# Reshaping a nanobody against antitoxin HipB

Target, antitoxin HipB from Pseudomonadota: MDFYFSTESEIRVELGQRLAKLRIAKSLTQSELALKAGVGIATLQRFEQGEGATLSTFIRLMTALGAIQELDILAQTKDVTINALEQYHALKDRKRVAKKKS

Starting nanobody, numbered sequentially: QVQLQESGGGLVQAGGSLRLSCATSTHLSRINGVAWFRQAPGKEREFVAVLYWSEGSADYANSVKNRFTISRDNAKNTVYLQMNSLKPEDTAVYYCAADSPVKGSSSGEYVINWGQGTQVTVSS

All structures here were modelled, and every effect on binding is a prediction rather than a measurement.

## 1. G33N + Y52L

Binding was evaluated for G33N + Y52L, which was predicted to hurt it. In the starting nanobody, Y52 of CDR2 lay against target L28 and E32 and hydrogen-bonded to the E32 backbone, while G33 of CDR1 grazed target L35. Leucine cannot make that bond, but the variant had no reliable pose to show which change mattered.

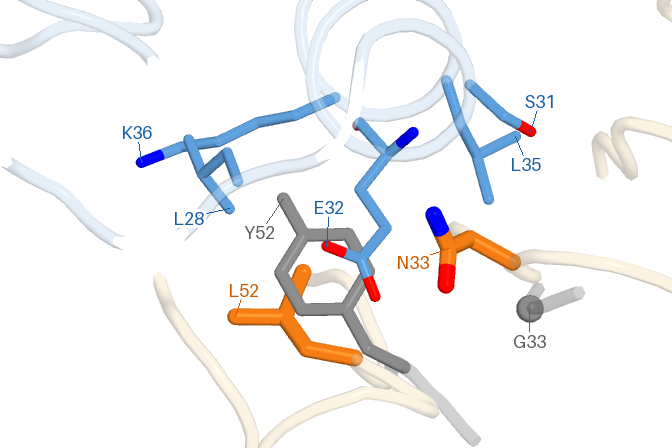
G33N + Y52L on the earlier pose, with old side chains gray, new ones orange, and target L28, S31, E32, L35 and K36 blue. Throughout, dashed lines are the polar contacts of just the one model drawn; the discussion ignores those that don't recur across predictions.

## 2. G33F + Y110V

Under G33F + Y110V, predicted binding was worse. Y110 of CDR3 had only brushed target I41, so valine had little contact to lose. A ring replacing G33 may have crowded target L35, although the complex could not be placed with confidence.

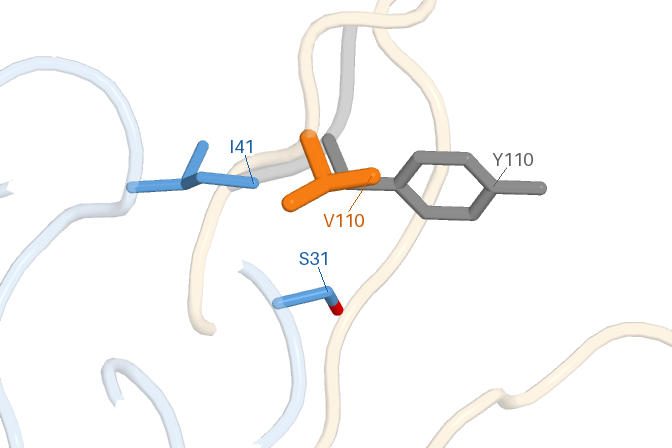
Y110V on the earlier pose, with target S31 and I41.

## 3. N32L + Y52R

Upon N32L + Y52R, the complex was predicted to form less readily. N32 of CDR1 had hydrogen-bonded to target S31. The changes put a greasy side chain at that polar spot and a flexible cation in place of the Y52 ring. Either could have been unfavorable, and no dependable pose emerged.

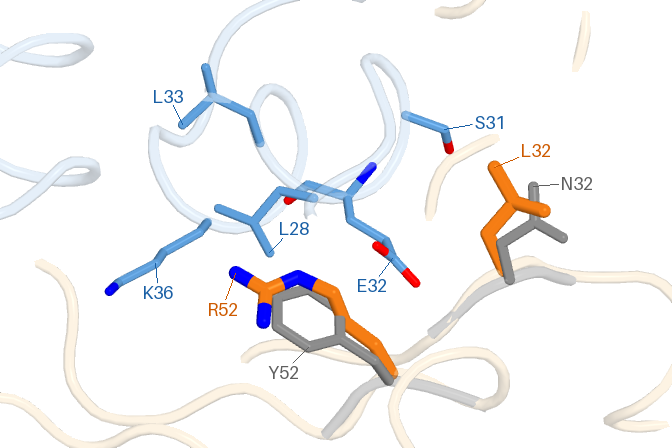
N32L + Y52R on the earlier pose, near target L28, S31 and E32.

## 4. E55R + E109D

The modelled grip of the E55R + E109D variant tightened, and it became the working design. Neither glutamate had made a steady contact. The new R55 in CDR2 formed a salt bridge with target E32 and a hydrogen bond to the target S27 backbone, while D109 in CDR3 stayed unengaged. Reversing the charge near an acidic target residue was the likelier cause, though it was not tested alone.

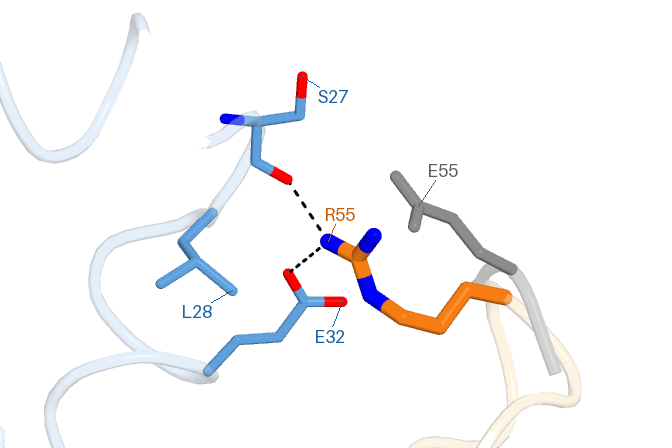
E55R with target S27, L28 and E32.

## 5. N32F + G33S

Following N32F + G33S, predicted binding was sharply reduced, and no trustworthy pose was found. Both CDR1 residues grew, one beside target S31 and the other beside target L35. As with the earlier changes here, the loop may have tolerated added bulk or hydrophobicity poorly.

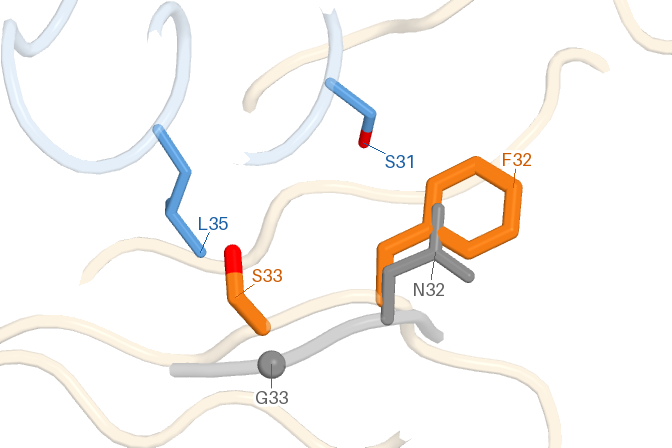
N32F + G33S on the earlier pose, with target S31 and L35.

## 6. D59P + D99A

Evaluating D59P + D99A showed a large loss in predicted binding. D59 of CDR2 had formed a salt bridge with target K36, and D99 of CDR3 a hydrogen bond with target S31. Proline removes the charge and could also distort the backbone, but without a credible pose that remained an inference.

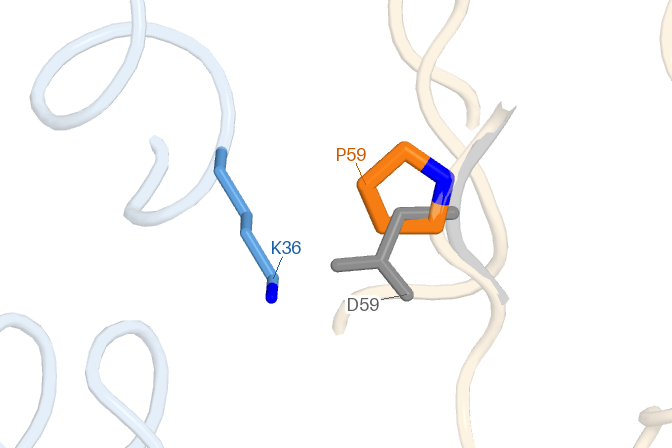
D59P on the earlier pose, with target K36.

## 7. R55I + Y110Q

Under R55I + Y110Q, computed binding was far worse, with no reliable placement on the target. Isoleucine can reproduce neither of R55's polar links to target S27 and E32. That seemed a greater sacrifice than Y110's glancing contact with target I41.

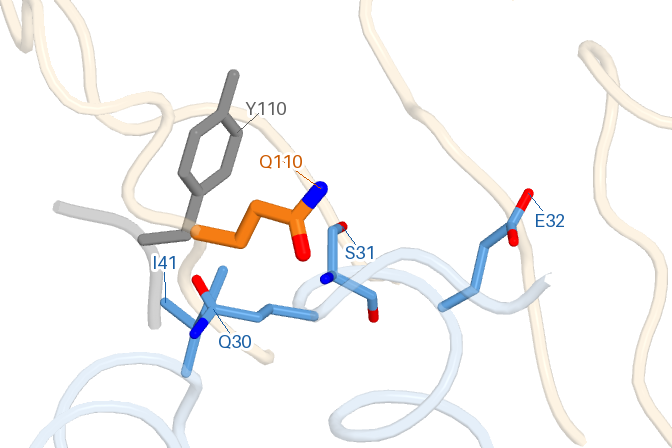
Y110Q on the earlier pose, with target Q30, S31, E32 and I41.

## 8. N32S + D99S

Upon N32S + D99S, the complex was expected to form more readily, and both changes were kept. This was despite losing both hydrogen bonds to target S31. The binder's S32 made no steady contact, S99 settled against target L35, and Y110 now leaned on target S31. Smaller side chains may have allowed a closer fit worth more than the two bonds.

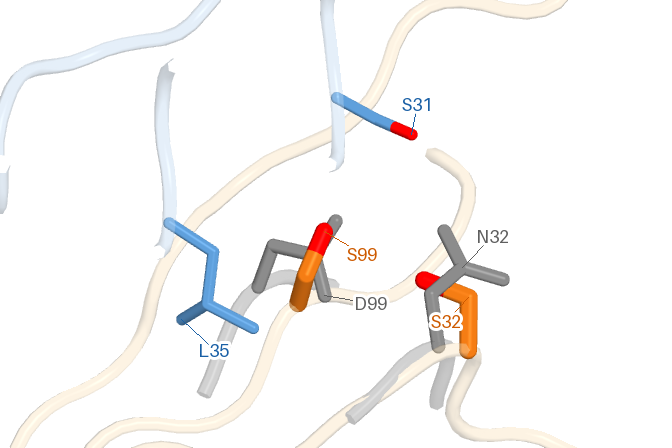
N32S + D99S with target S31 and L35.

## 9. A97I + Y110P

The predicted grip of the A97I + Y110P variant tightened, making it the working design. In CDR3, I97 packed against target L35, which alanine had scarcely reached, and position 110 left target S31 and I41 for the nonpolar A34 and L35.

Neighboring contacts changed too. The binder's G108 backbone hydrogen-bonded to target S31, and D109 lay against target I41 and bonded to its backbone. Binder S99 and I112 let go of target L35, and W114 of target G38. Proline may have organized the loop while isoleucine filled a gap.

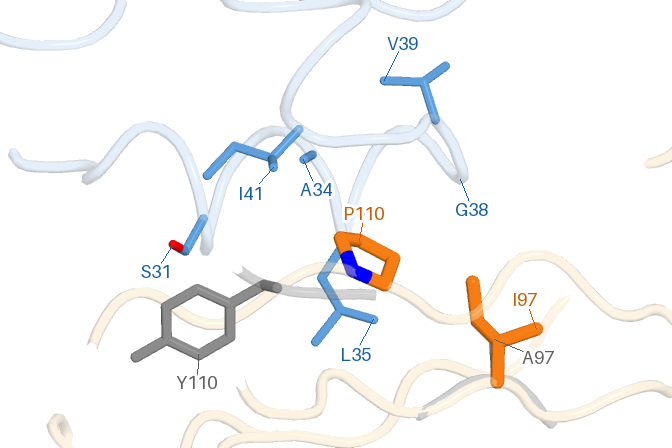
A97I + Y110P near target S31, A34, L35 and I41, with the old binder laid onto the new pose.

## 10. P110Y + I112L

Following P110Y + I112L, predicted binding was greatly reduced. Tyrosine returned to target I41, abandoning A34 and L35, and the hydrogen bonds from G108 to target S31 and Y52 to target E32 disappeared. L112 in CDR3 covered target G38, V39 and now G40, but the wider contact did not compensate.

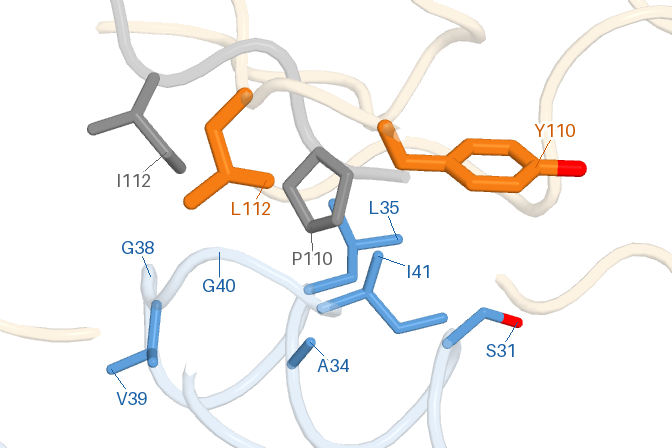
P110Y + I112L with target A34, L35 and G38 through I41.

## 11. I97A + I112L

Binding was computed for I97A + I112L, which hurt it badly. Alanine again hardly reached target L35, although L112 now touched it. Even with P110 present, G108 and D109 lost their holds on target S31 and I41, suggesting that proline alone could not maintain the loop's arrangement.

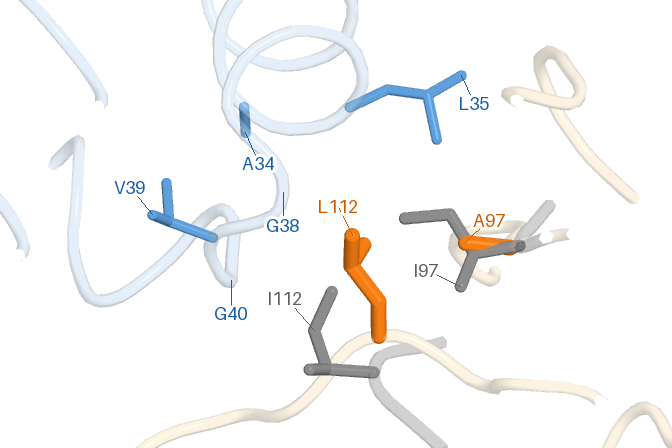
I97A + I112L with target A34, L35, G38, V39 and G40.

## 12. W53L + P110Y

Under W53L + P110Y, modelled binding was much worse. Position 53 in CDR2 had no steady contact with either side chain. Tyrosine again traded target A34 and L35 for I41, also touching S31, while binder Y52, S54 and G108 lost hydrogen bonds. This pointed toward the missing proline, though W53 might have supported CDR2 internally.

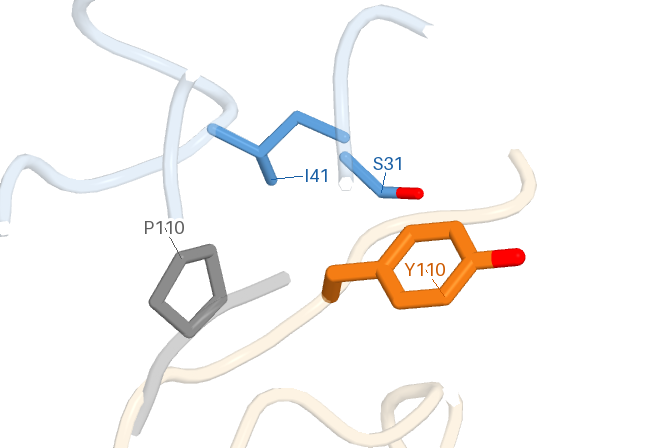
P110Y near target S31 and I41, with the old binder laid onto the new pose.

## 13. R55A + D109N

Upon R55A + D109N, the complex was predicted to form far less readily. Alanine gave up target S27 and E32, and asparagine, despite resembling aspartate in size, did not hold target I41. The nanobody shifted, and its Y52 and G108 hydrogen bonds went too, as might be expected from releasing two anchors together.

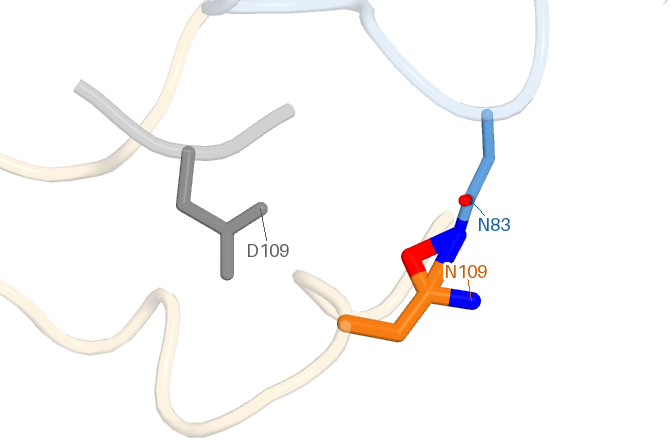
D109N near target N83, with the old binder laid onto the new pose.

## 14. D109M + P110L

The computed grip of the D109M + P110L variant loosened greatly. Methionine lacked the carboxylate that had bonded to the target I41 backbone and found no steady partner. Leucine left target A34 and L35 and only skimmed I41, and G108 lost its bond to target S31. Hydrophobicity alone seemed a poor substitute for this loop's geometry.

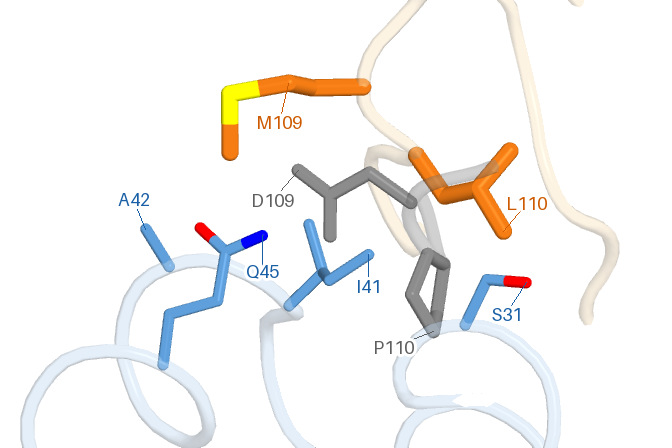
D109M + P110L near target S31, I41, A42 and Q45, with the old binder laid onto the new pose.

## 15. G108R + I112V

Following G108R + I112V, predicted binding was reduced. Valine retained target G38 and V39, but R108 lost the backbone bond to target S31, and P110 came away from target A34 and L35. Glycine may have permitted a turn that arginine could not easily adopt.

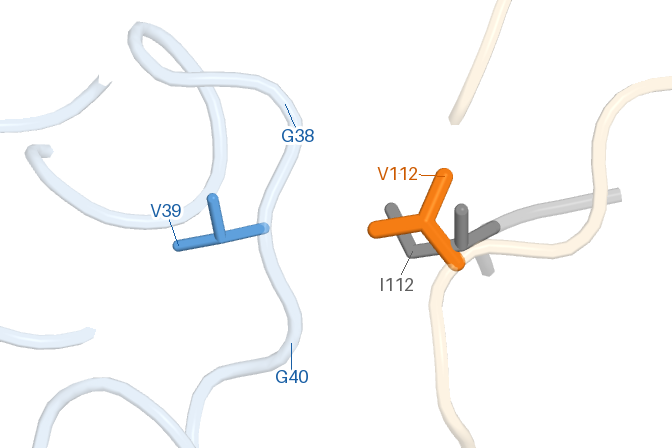
I112V with target G38, V39 and G40.

## 16. R55T + I112V

When R55T + I112V was evaluated, predicted binding suffered heavily. Short, neutral threonine held neither target S27 nor E32, and valine kept only target V39. The pose moved, and Y52 lost its bond to target E32 and its contact with L35. The R55A variant had behaved similarly, suggesting that arginine helped position CDR2.

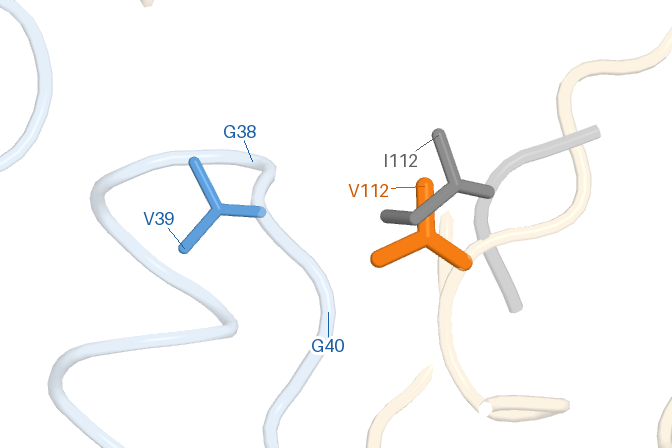
I112V beside target G38, V39 and G40.

## 17. P110Y + I112V

Under P110Y + I112V, expected binding was far worse. Neither new side chain made a steady contact, and G108 and D109 released target S31 and I41. Every return to tyrosine had now cost the G108 bond, although each came with a second change.

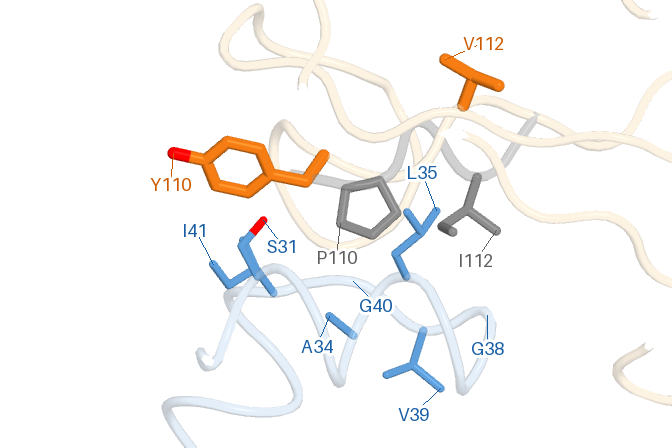
P110Y + I112V with target S31, A34, L35 and G38 through I41.

## 18. A98M + I112T

Upon A98M + I112T, the modelled complex formed much less readily. M98 in CDR3 merely grazed target L35, as alanine had, while T112 lost target G38 and V39. The nanobody shifted, breaking its Y52 and G108 hydrogen bonds. Either threonine's polarity or methionine's bulk could have unsettled the loop.

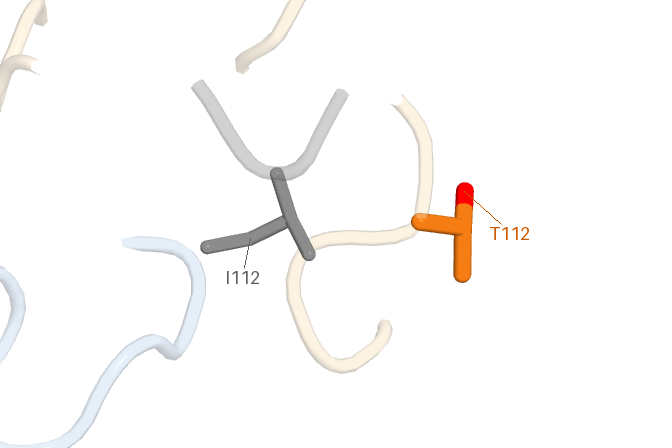
I112T, with the old binder laid onto the new pose and no target residue near enough to draw.

## The final design

Variant 9 was the best overall, carrying N32S + E55R + A97I + D99S + E109D + Y110P, and was predicted to bind far better than the starting nanobody, with a confidently modelled interface.

Final sequence: QVQLQESGGGLVQAGGSLRLSCATSTHLSRISGVAWFRQAPGKEREFVAVLYWSRGSADYANSVKNRFTISRDNAKNTVYLQMNSLKPEDTAVYYCIASSPVKGSSSGDPVINWGQGTQVTVSS

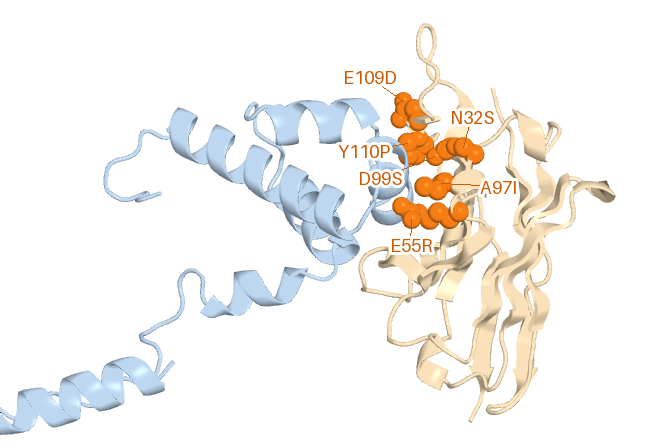
The final complex, with the target pale blue, the binder pale orange and the changed side chains as orange spheres.

## What HipB wants from a binder

The predictions favored a nonpolar cradle for target L35, built from binder A35, V50, Y52, I97 and P110. Beside it, binder F37 and I112 covered target A37 through V39, and F47 lay against target K36. Complementary charges flanked this patch, with R55 facing target E32 and D59 facing target K36, while Y52 and S54 added hydrogen bonds to target E32.

In CDR3, the models preferred glycine at 108, aspartate at 109, proline at 110 and isoleucine at 112, apparently working as a unit. In CDR1, they favored small residues at 32 and 33, and the original side-chain bonds to target S31 were dispensable. Because changes came in pairs, each preference remains an inference, but the predictions argued against enlarging those CDR1 residues, replacing Y52, removing either salt bridge, shrinking I97 or disturbing the CDR3 contacts, even with conservative substitutions.